Editing a minibinder against Paenibacillus hemoglobin

The target was hemoglobin from Paenibacillus, possibly a single domain of it.

Target sequence: MANQAKDSIPVLIYRYQGPKRNIGFTLSPFLIEDDQQDISLQEMLFIYNEDFDYIRPLLDKHFPLTNPYTMETMNGLDPCWDNPIGKEIWVAVLEELDQQQVEDPELAVFCQQFKTWISTHVQNADGIEVTGNL

Starting binder sequence: GLYEVEIKVEPILQLDGGELKDKFKIKLVDEDGELLNALIVDKDDFNIGYNIMKEAAEELKKDISLDNIVRAKYEIMKKKKKAIAIKKALQ

Predicted complex (target, then binder):
Amino acid sequence: MANQAKDSIPVLIYRYQGPKRNIGFTLSPFLIEDDQQDISLQEMLFIYNEDFDYIRPLLDKHFPLTNPYTMETMNGLDPCWDNPIGKEIWVAVLEELDQQQVEDPELAVFCQQFKTWISTHVQNADGIEVTGNL
Amino acid sequence: GLYEVEIKVEPILQLDGGELKDKFKIKLVDEDGELLNALIVDKDDFNIGYNIMKEAAEELKKDISLDNIVRAKYEIMKKKKKAIAIKKALQ
């Protein structure tokens, strides 16, 4: 087995140039029936808050949502908590990203990498949890 | 190496269900005052949140890389979810 020196979280960057710090959002696939799932950092995605602003409106428009674990209403994306968002919402987000006309090549790459990550990780999941640290 | 990690508590107003609600933001900061991790709790859950963050601070004193900060955040969330579930089961 390969060297276990570091299980490292992938970071997706558009404009962020600051120091490495956890001021942003961590995305992670979830399965409702496996609430004790251990997920390696390599299966997650970290996006700094400044760059996440380019994604947030696509998610915000779908709230309020029902939390699939508690059945309670999530009235908006909580910036300092976990927000489990179901697969059907992510499918809608992917469709909207496909329809965007993006003039900035760097933003286009950022959005395409985000789409690829979501598409890959949502296929065998119930959804993707967005955990904020603002 | 051991790193300095301090706990800072900030009273905040958070929009929740269309209302502004009084909450506490429990922050872990490094020696420069930069944010490592934060947790927002209702005031009734302050002691639970503070203890969770105290444990996270001890782990972060060992390693403040982005990877370990994210691991600590994931553990903070798991502990809060567990505590909420226990609280509801007792009610």

Every structure and binding outcome described here was computed, not measured.

1. The first candidate, D67M, was strongly disfavored by the calculation. In the parent sequence, Asp67 on the binder's second helix hydrogen-bonded to target Ser8 and the backbone of Ile9, and also touched Leu41. With methionine, the binder could not be placed reliably, probably because that side chain could not replace the carboxylate's hydrogen bonds.

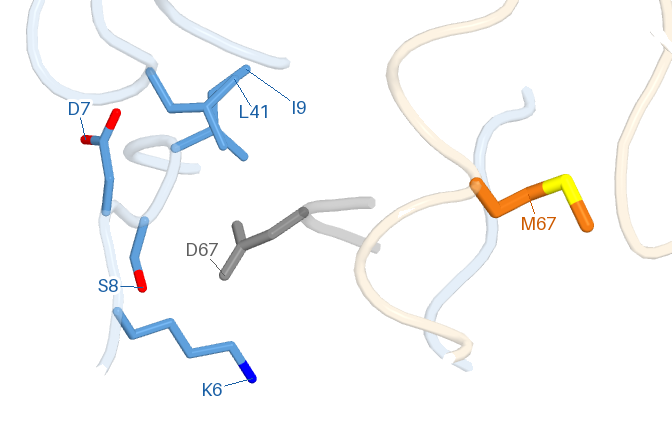
D67M overlaid on the parent pose near target Ser8, Ile9 and Leu41, with the old side chain gray, the new one orange and target residues blue. The close-ups each come from a single predicted structure, whose polar contacts are dashed; only those that persist from model to model count as bonds in the text.

2. M77A scored below the parent sequence. Met77, farther along the same helix, had rested against target Trp81 and Thr131, whereas alanine made no lasting contact. Binder Lys81 also lost its salt bridge to target Asp82. Alanine was apparently too short to cover this patch, and new contacts by binder Tyr74 did not compensate.

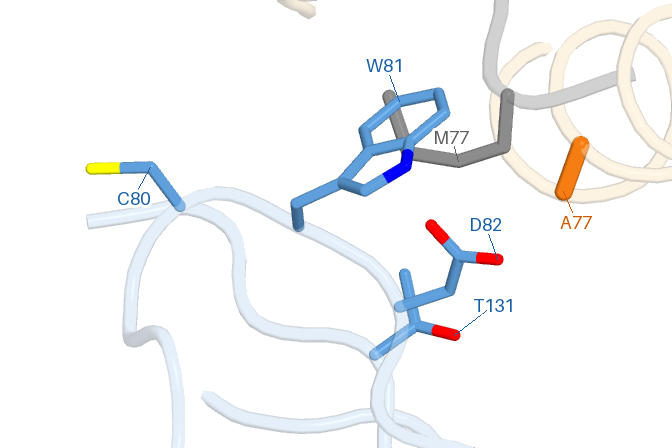
M77A beside target Trp81, Asp82 and Thr131.

3. M77L was predicted to bind more tightly and became the parent sequence. Leucine kept the contact with target Trp81 and touched Asp82 in place of Thr131. Its branched, less flexible side chain may have fitted the tryptophan better, even though binder Leu39 lost contact with that ring and binder Lys81 lost its salt bridge to target Glu129.

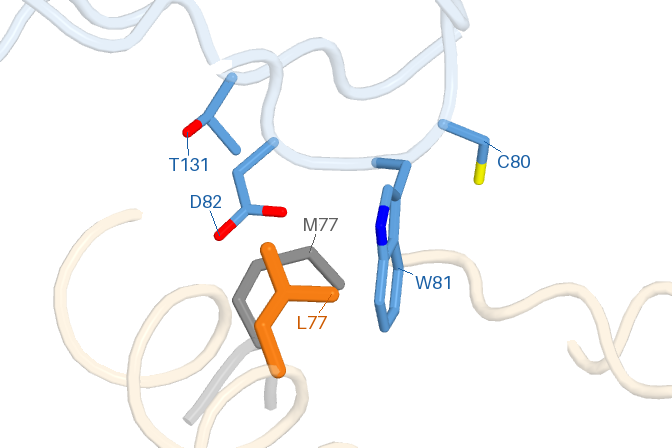
M77L with target Cys80, Trp81, Asp82 and Thr131.

4. N37Y scored far below the parent sequence. Asn37, on the binder's third strand, had only grazed target Asn22 and Asn133. Tyrosine lay against target Arg21 and Asn22, but the binder shifted, separating its Tyr74 from target Thr26 and its Lys81 from target Trp81. The ring seemed to find room only by disturbing the helix contacts.

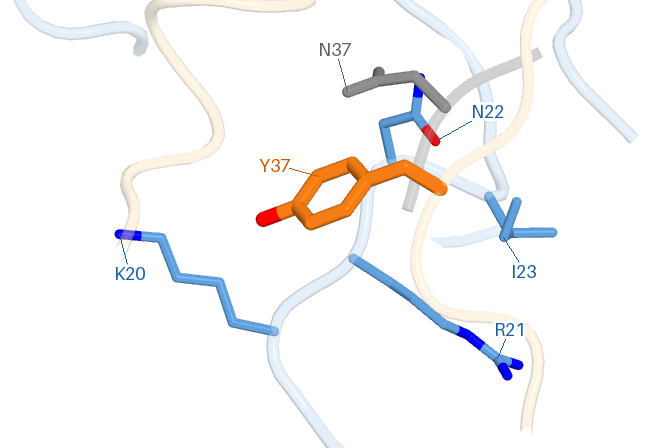
N37Y near target Arg21 and Asn22, with the old binder overlaid on the new pose.

5. The combination of D67N, R71H, Y74D and K81H was predicted to bind much more weakly. The binder adopted a different pose, without the hydrogen bonds from its Asp67 and Arg71 to the target's Asp7–Ile9 loop. Binder His81 made no stable contact where lysine had paired with target Asp82, and binder Asp74 brought a like charge near that aspartate. No single edit could be assigned the blame.

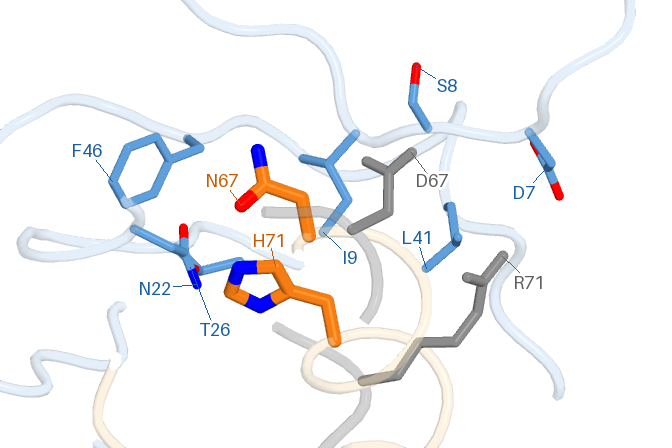
R71H and D67N with target Asp7, Ser8, Ile9, Asn22 and Thr26.

6. I69Y was heavily disfavored by the calculation. Ile69 on the second helix had leaned on target Asn22, whereas the tyrosine only brushed target Leu41 in a different binding arrangement. The original arrangement may have had no space for an aromatic ring there.

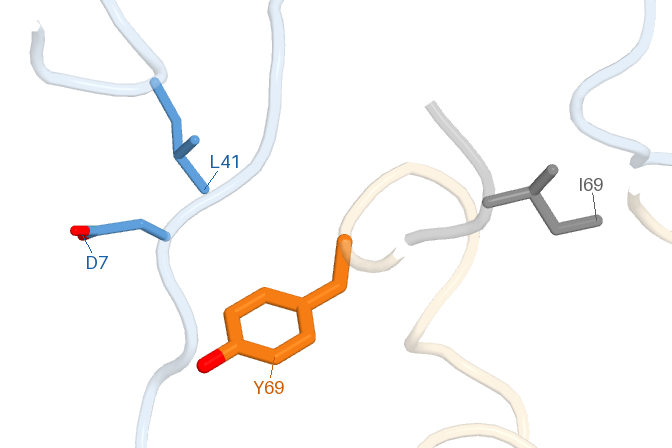
I69Y near target Asp7 and Leu41, with the old binder superimposed on the new pose.

7. Together, L36H, L66F, K73E and K80L were expected to reduce affinity sharply. Binder Phe66 reached additional target residues, Val11, Lys20 and Arg21, and Leu80 still touched target Trp81. However, binder His36 lost the backbone hydrogen bond to target Asn133, and Glu73 lost the lysine's bonds to target Gly132 and Asn133. Those losses may have outweighed the wider packing, though the edits were not separated.

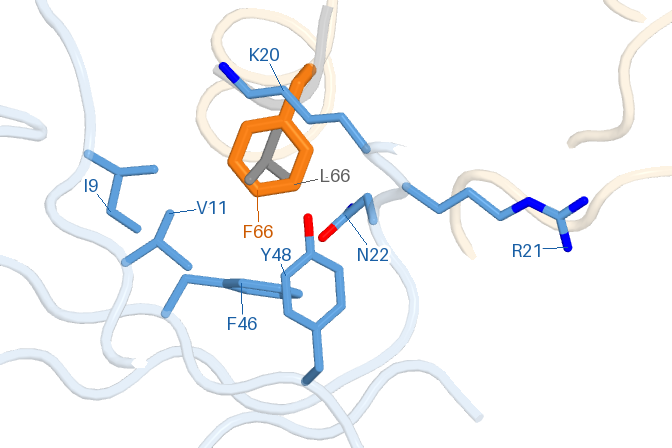
L66F among target Ile9, Val11, Lys20, Arg21, Asn22 and Phe46.

8. The L36E candidate scored far below the parent sequence. Leu36 on the third strand had formed a backbone hydrogen bond with target Asn133, and with glutamate no dependable complex emerged. Since glutamate offers the same backbone groups, the contacts alone did not explain the result.

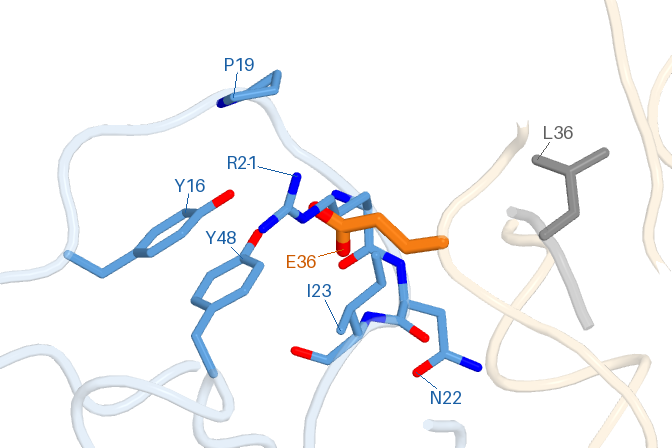
L36E overlaid on the parent pose near target Arg21, Asn22 and Ile23.

9. N37H was predicted to bind far more weakly. The binder's asparagine had made only glancing contact with target Asn22 and Asn133, yet histidine left the whole pose uncertain. Together with the tyrosine result, this suggested that rings were poorly tolerated at this strand position.

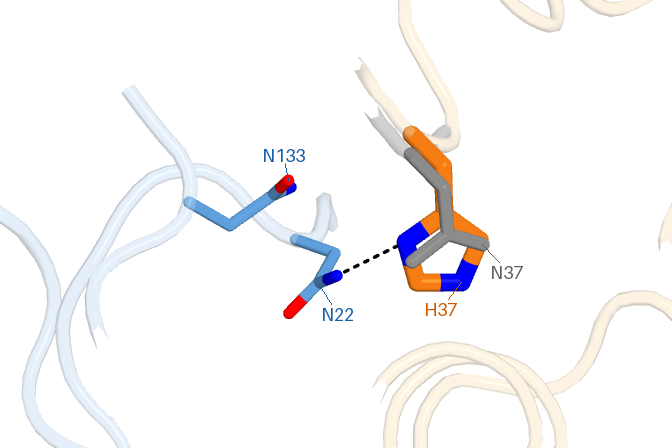
N37H beside target Asn22 and Asn133.

10. The calculation strongly disfavored L66V. Leu66 on the second helix had nestled against target Ile9, Asn22 and Phe46, and the valine candidate had no trustworthy placement. Valine is also hydrophobic but one carbon shorter, so it may have failed to reach this largely nonpolar patch. It is also less suited to helices.

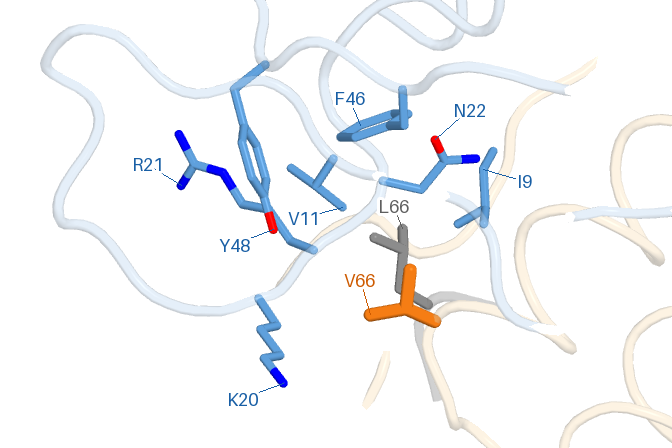
L66V superimposed on the parent pose near target Ile9, Asn22 and Phe46.

11. Y74K was expected to reduce affinity greatly. Binder Tyr74, on the same helix, had covered target Thr26 and Met44, and lysine gave no well-defined binding mode. A likely cost was placing a charge against the nonpolar methionine, where it would have to give up surrounding water.

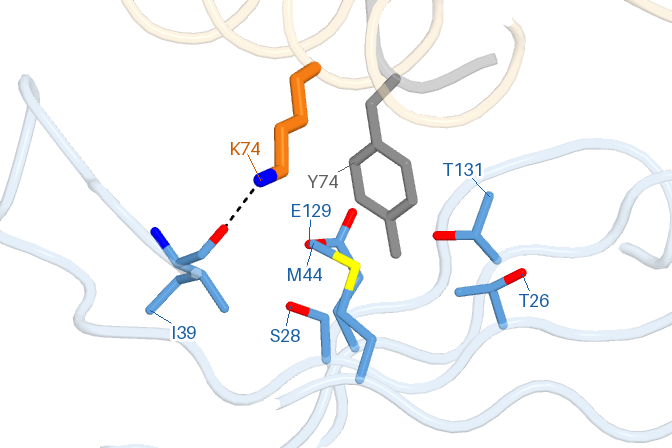
Y74K with target Thr26, Met44 and Thr131.

12. L77K scored far below the parent sequence. Binder Leu77 had sat against target Trp81 and Asp82. Although lysine could in principle have paired with the aspartate, the prediction did not settle on a reliable pose. Compact nonpolar packing seemed to matter more here than a complementary charge.

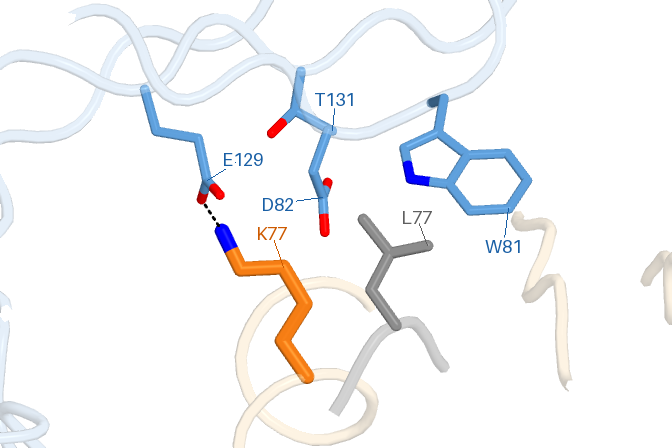
L77K near target Trp81, Asp82, Glu129 and Thr131.

13. The candidate carrying L15E, E19K, N37T and Y74L was favored by the calculation, and all four edits entered the parent sequence. Binder positions 15 and 19, on the first and second strands, had no persistent target contact before or after. Binder Thr37 hydrogen-bonded to target Asn133, which asparagine had merely skimmed. Binder Leu74 kept the contact with target Met44 and exchanged Thr26 for Thr131. These interface edits were the likelier contributors, but this candidate could not distinguish them.

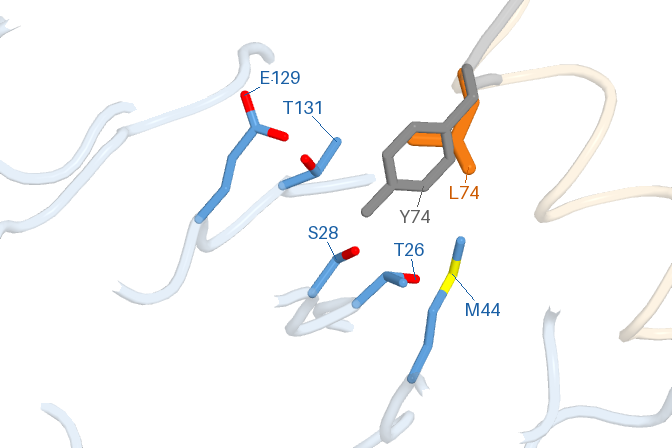
Y74L beside target Thr26, Met44 and Thr131.

14. With K25D, I64Y, L66K and K80L, the binder was predicted to bind much more weakly. In the parent sequence, Lys25 hydrogen-bonded to the backbone of target Leu134, Ile64 touched target Arg21, Leu66 met target Ile9, Arg21 and Phe46, and Lys80 lay on target Trp81. The candidate could not be positioned with confidence. A charge at position 66, facing nonpolar residues and an arginine, was one plausible cause among several.

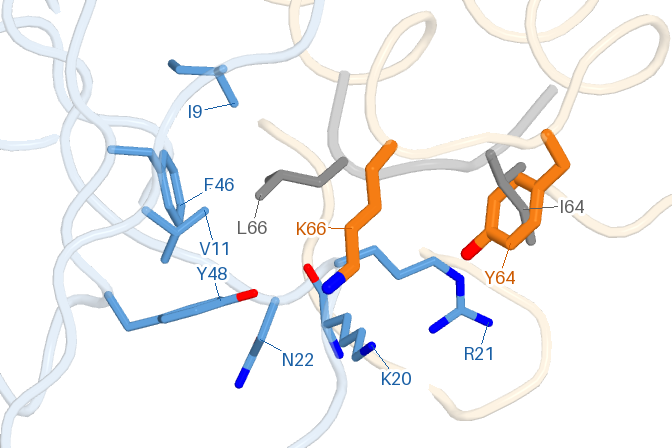
L66K and I64Y overlaid on the parent pose near target Ile9, Arg21 and Phe46.

15. T37N, which restored the starting residue, scored far below the parent sequence. The hydrogen bond to target Asn133 disappeared and the pose shifted. Binder Lys73 lost its bond to the backbone of target Cys80, and binder Leu74 left target Thr131. This reversal isolated Thr37 as important in this background, probably because its small hydroxyl-bearing side chain held the strand in place.

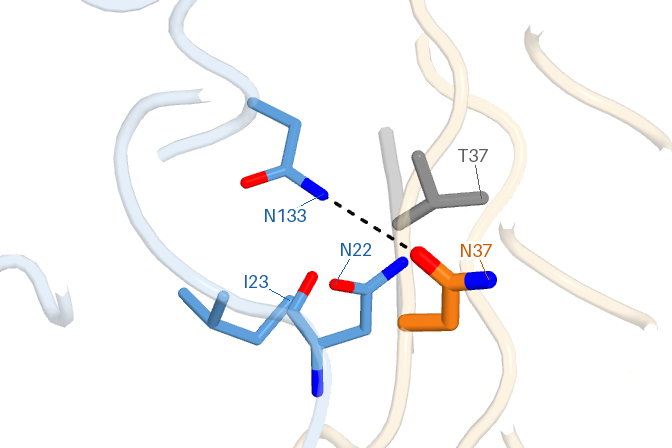
T37N with target Asn22, Ile23 and Asn133.

16. G17D, T37F, K73N and L77K were strongly disfavored as a group. Binder loop position 17 stayed out of contact, Phe37 lost the hydrogen bond to target Asn133, and Asn73 kept none of the lysine's contacts. Binder Lys77 bonded to target Thr131 but gave up packing against Trp81 and Asp82. The result agreed with earlier single edits at positions 37 and 77, without showing which loss dominated.

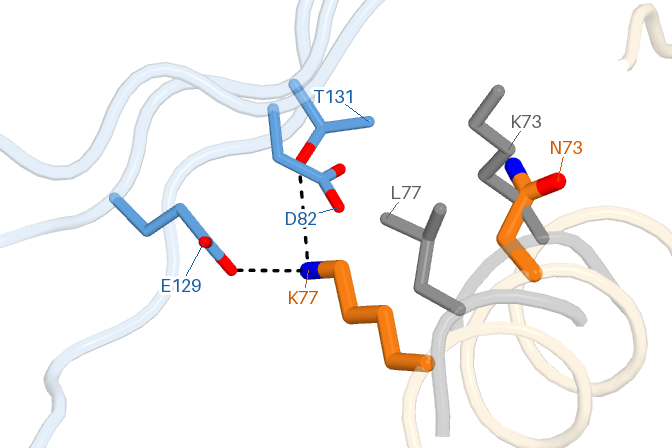
L77K and K73N near target Asp82, Glu129 and Thr131, with the old binder overlaid on the new pose.

17. I64N was expected to reduce affinity substantially. Ile64, in a binder loop, had rested on target Arg21, while asparagine found no steady partner. Binder Ile69 also left that arginine and, along with Leu66, touched target Asn22. Arginine has a hydrocarbon stretch below its charged tip, which may explain why a nonpolar neighbor suited it.

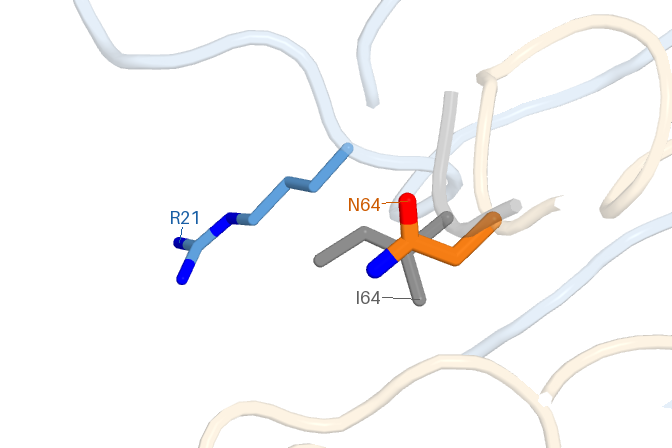
I64N beside target Arg21.

18. L77Y was predicted to bind far more weakly. Tyrosine retained the packing against target Trp81 and Asp82, added Thr131, and hydrogen-bonded to the backbone of Cys80 and Trp81. Elsewhere, binder Ile64, Lys73 and Leu74 lost their respective interactions with target Arg21, Cys80 and Thr131. The larger ring appeared to gain local contacts at the expense of the overall fit.

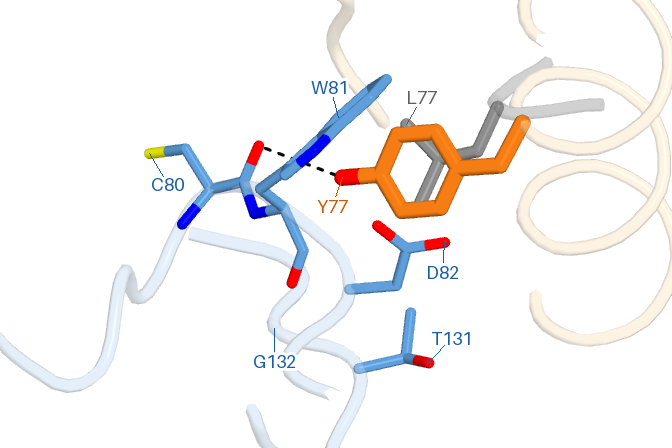
L77Y among target Cys80, Trp81, Asp82 and Thr131.

19. K80Y scored above the parent sequence and was kept. Both lysine and tyrosine at this second-helix position lay against target Trp81, so a change of partner did not explain the gain. An aromatic ring may simply have matched the flat tryptophan better than a flexible, charged chain.

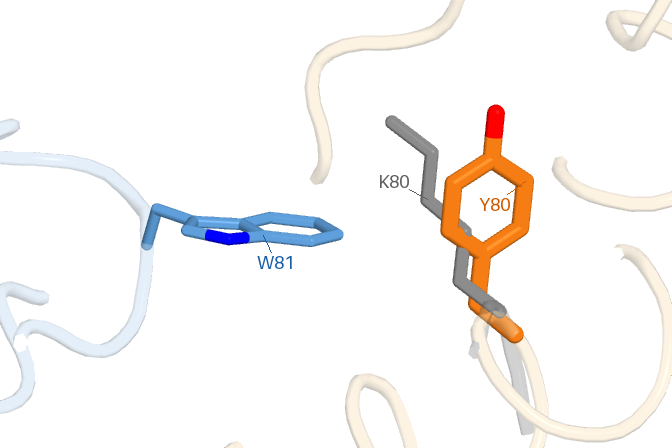
K80Y beside target Trp81.

The best design combined L15E, E19K, N37T, Y74L, M77L and K80Y. It scored far above the starting binder, and its interface was predicted with confidence.

Final sequence: GLYEVEIKVEPILQEDGGKLKDKFKIKLVDEDGELLTALIVDKDDFNIGYNIMKEAAEELKKDISLDNIVRAKLEILKKYKKAIAIKKALQ

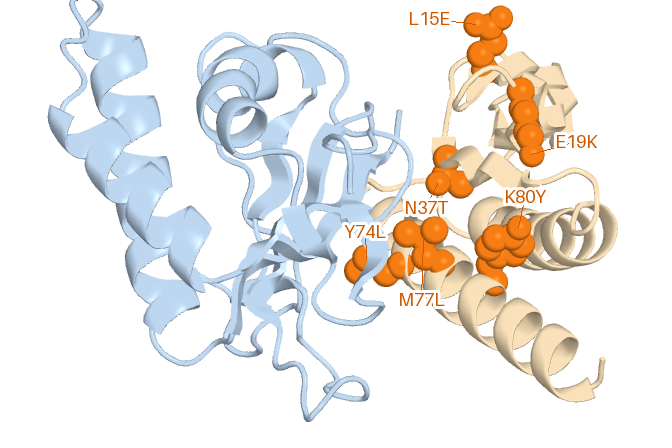
The whole final complex, with the target pale blue, the binder pale orange and side chains that differ from the start as orange spheres.

Overall, the predictions favored a binder whose second helix presented well-sized nonpolar side chains: Leu66 against target Ile9 and Phe46, Val70 against Ile9 and Thr26, Leu74 against Met44 and Thr131, and Leu77 and aromatic Tyr80 against Trp81. Hydrophobic Ile64 in the nearby binder loop was preferred to asparagine, although its contact with target Arg21 was not among those of the final model.

Polar contacts framed this surface. Binder Asp67 and Arg71 held the target's Asp7–Ile9 loop, Lys73 bonded to the backbone of target Cys80, and Lys81 paired with target Asp82. At the end of the target chain, Asn133 engaged binder Thr37 and the backbone of Leu36, while target Leu134 engaged binder Lys25. Single edits supported Leu36, Thr37 and Asp67, but the basic residues were only changed in groups, and Val70 was never varied.

The predictions disfavored a charge at binder positions 36, 74 or 77, rings at 37, 69 or 77, shorter side chains at 66 or 77, and methionine in place of Asp67. Extra contacts at one residue were a poor guide when they came with losses elsewhere in the interface.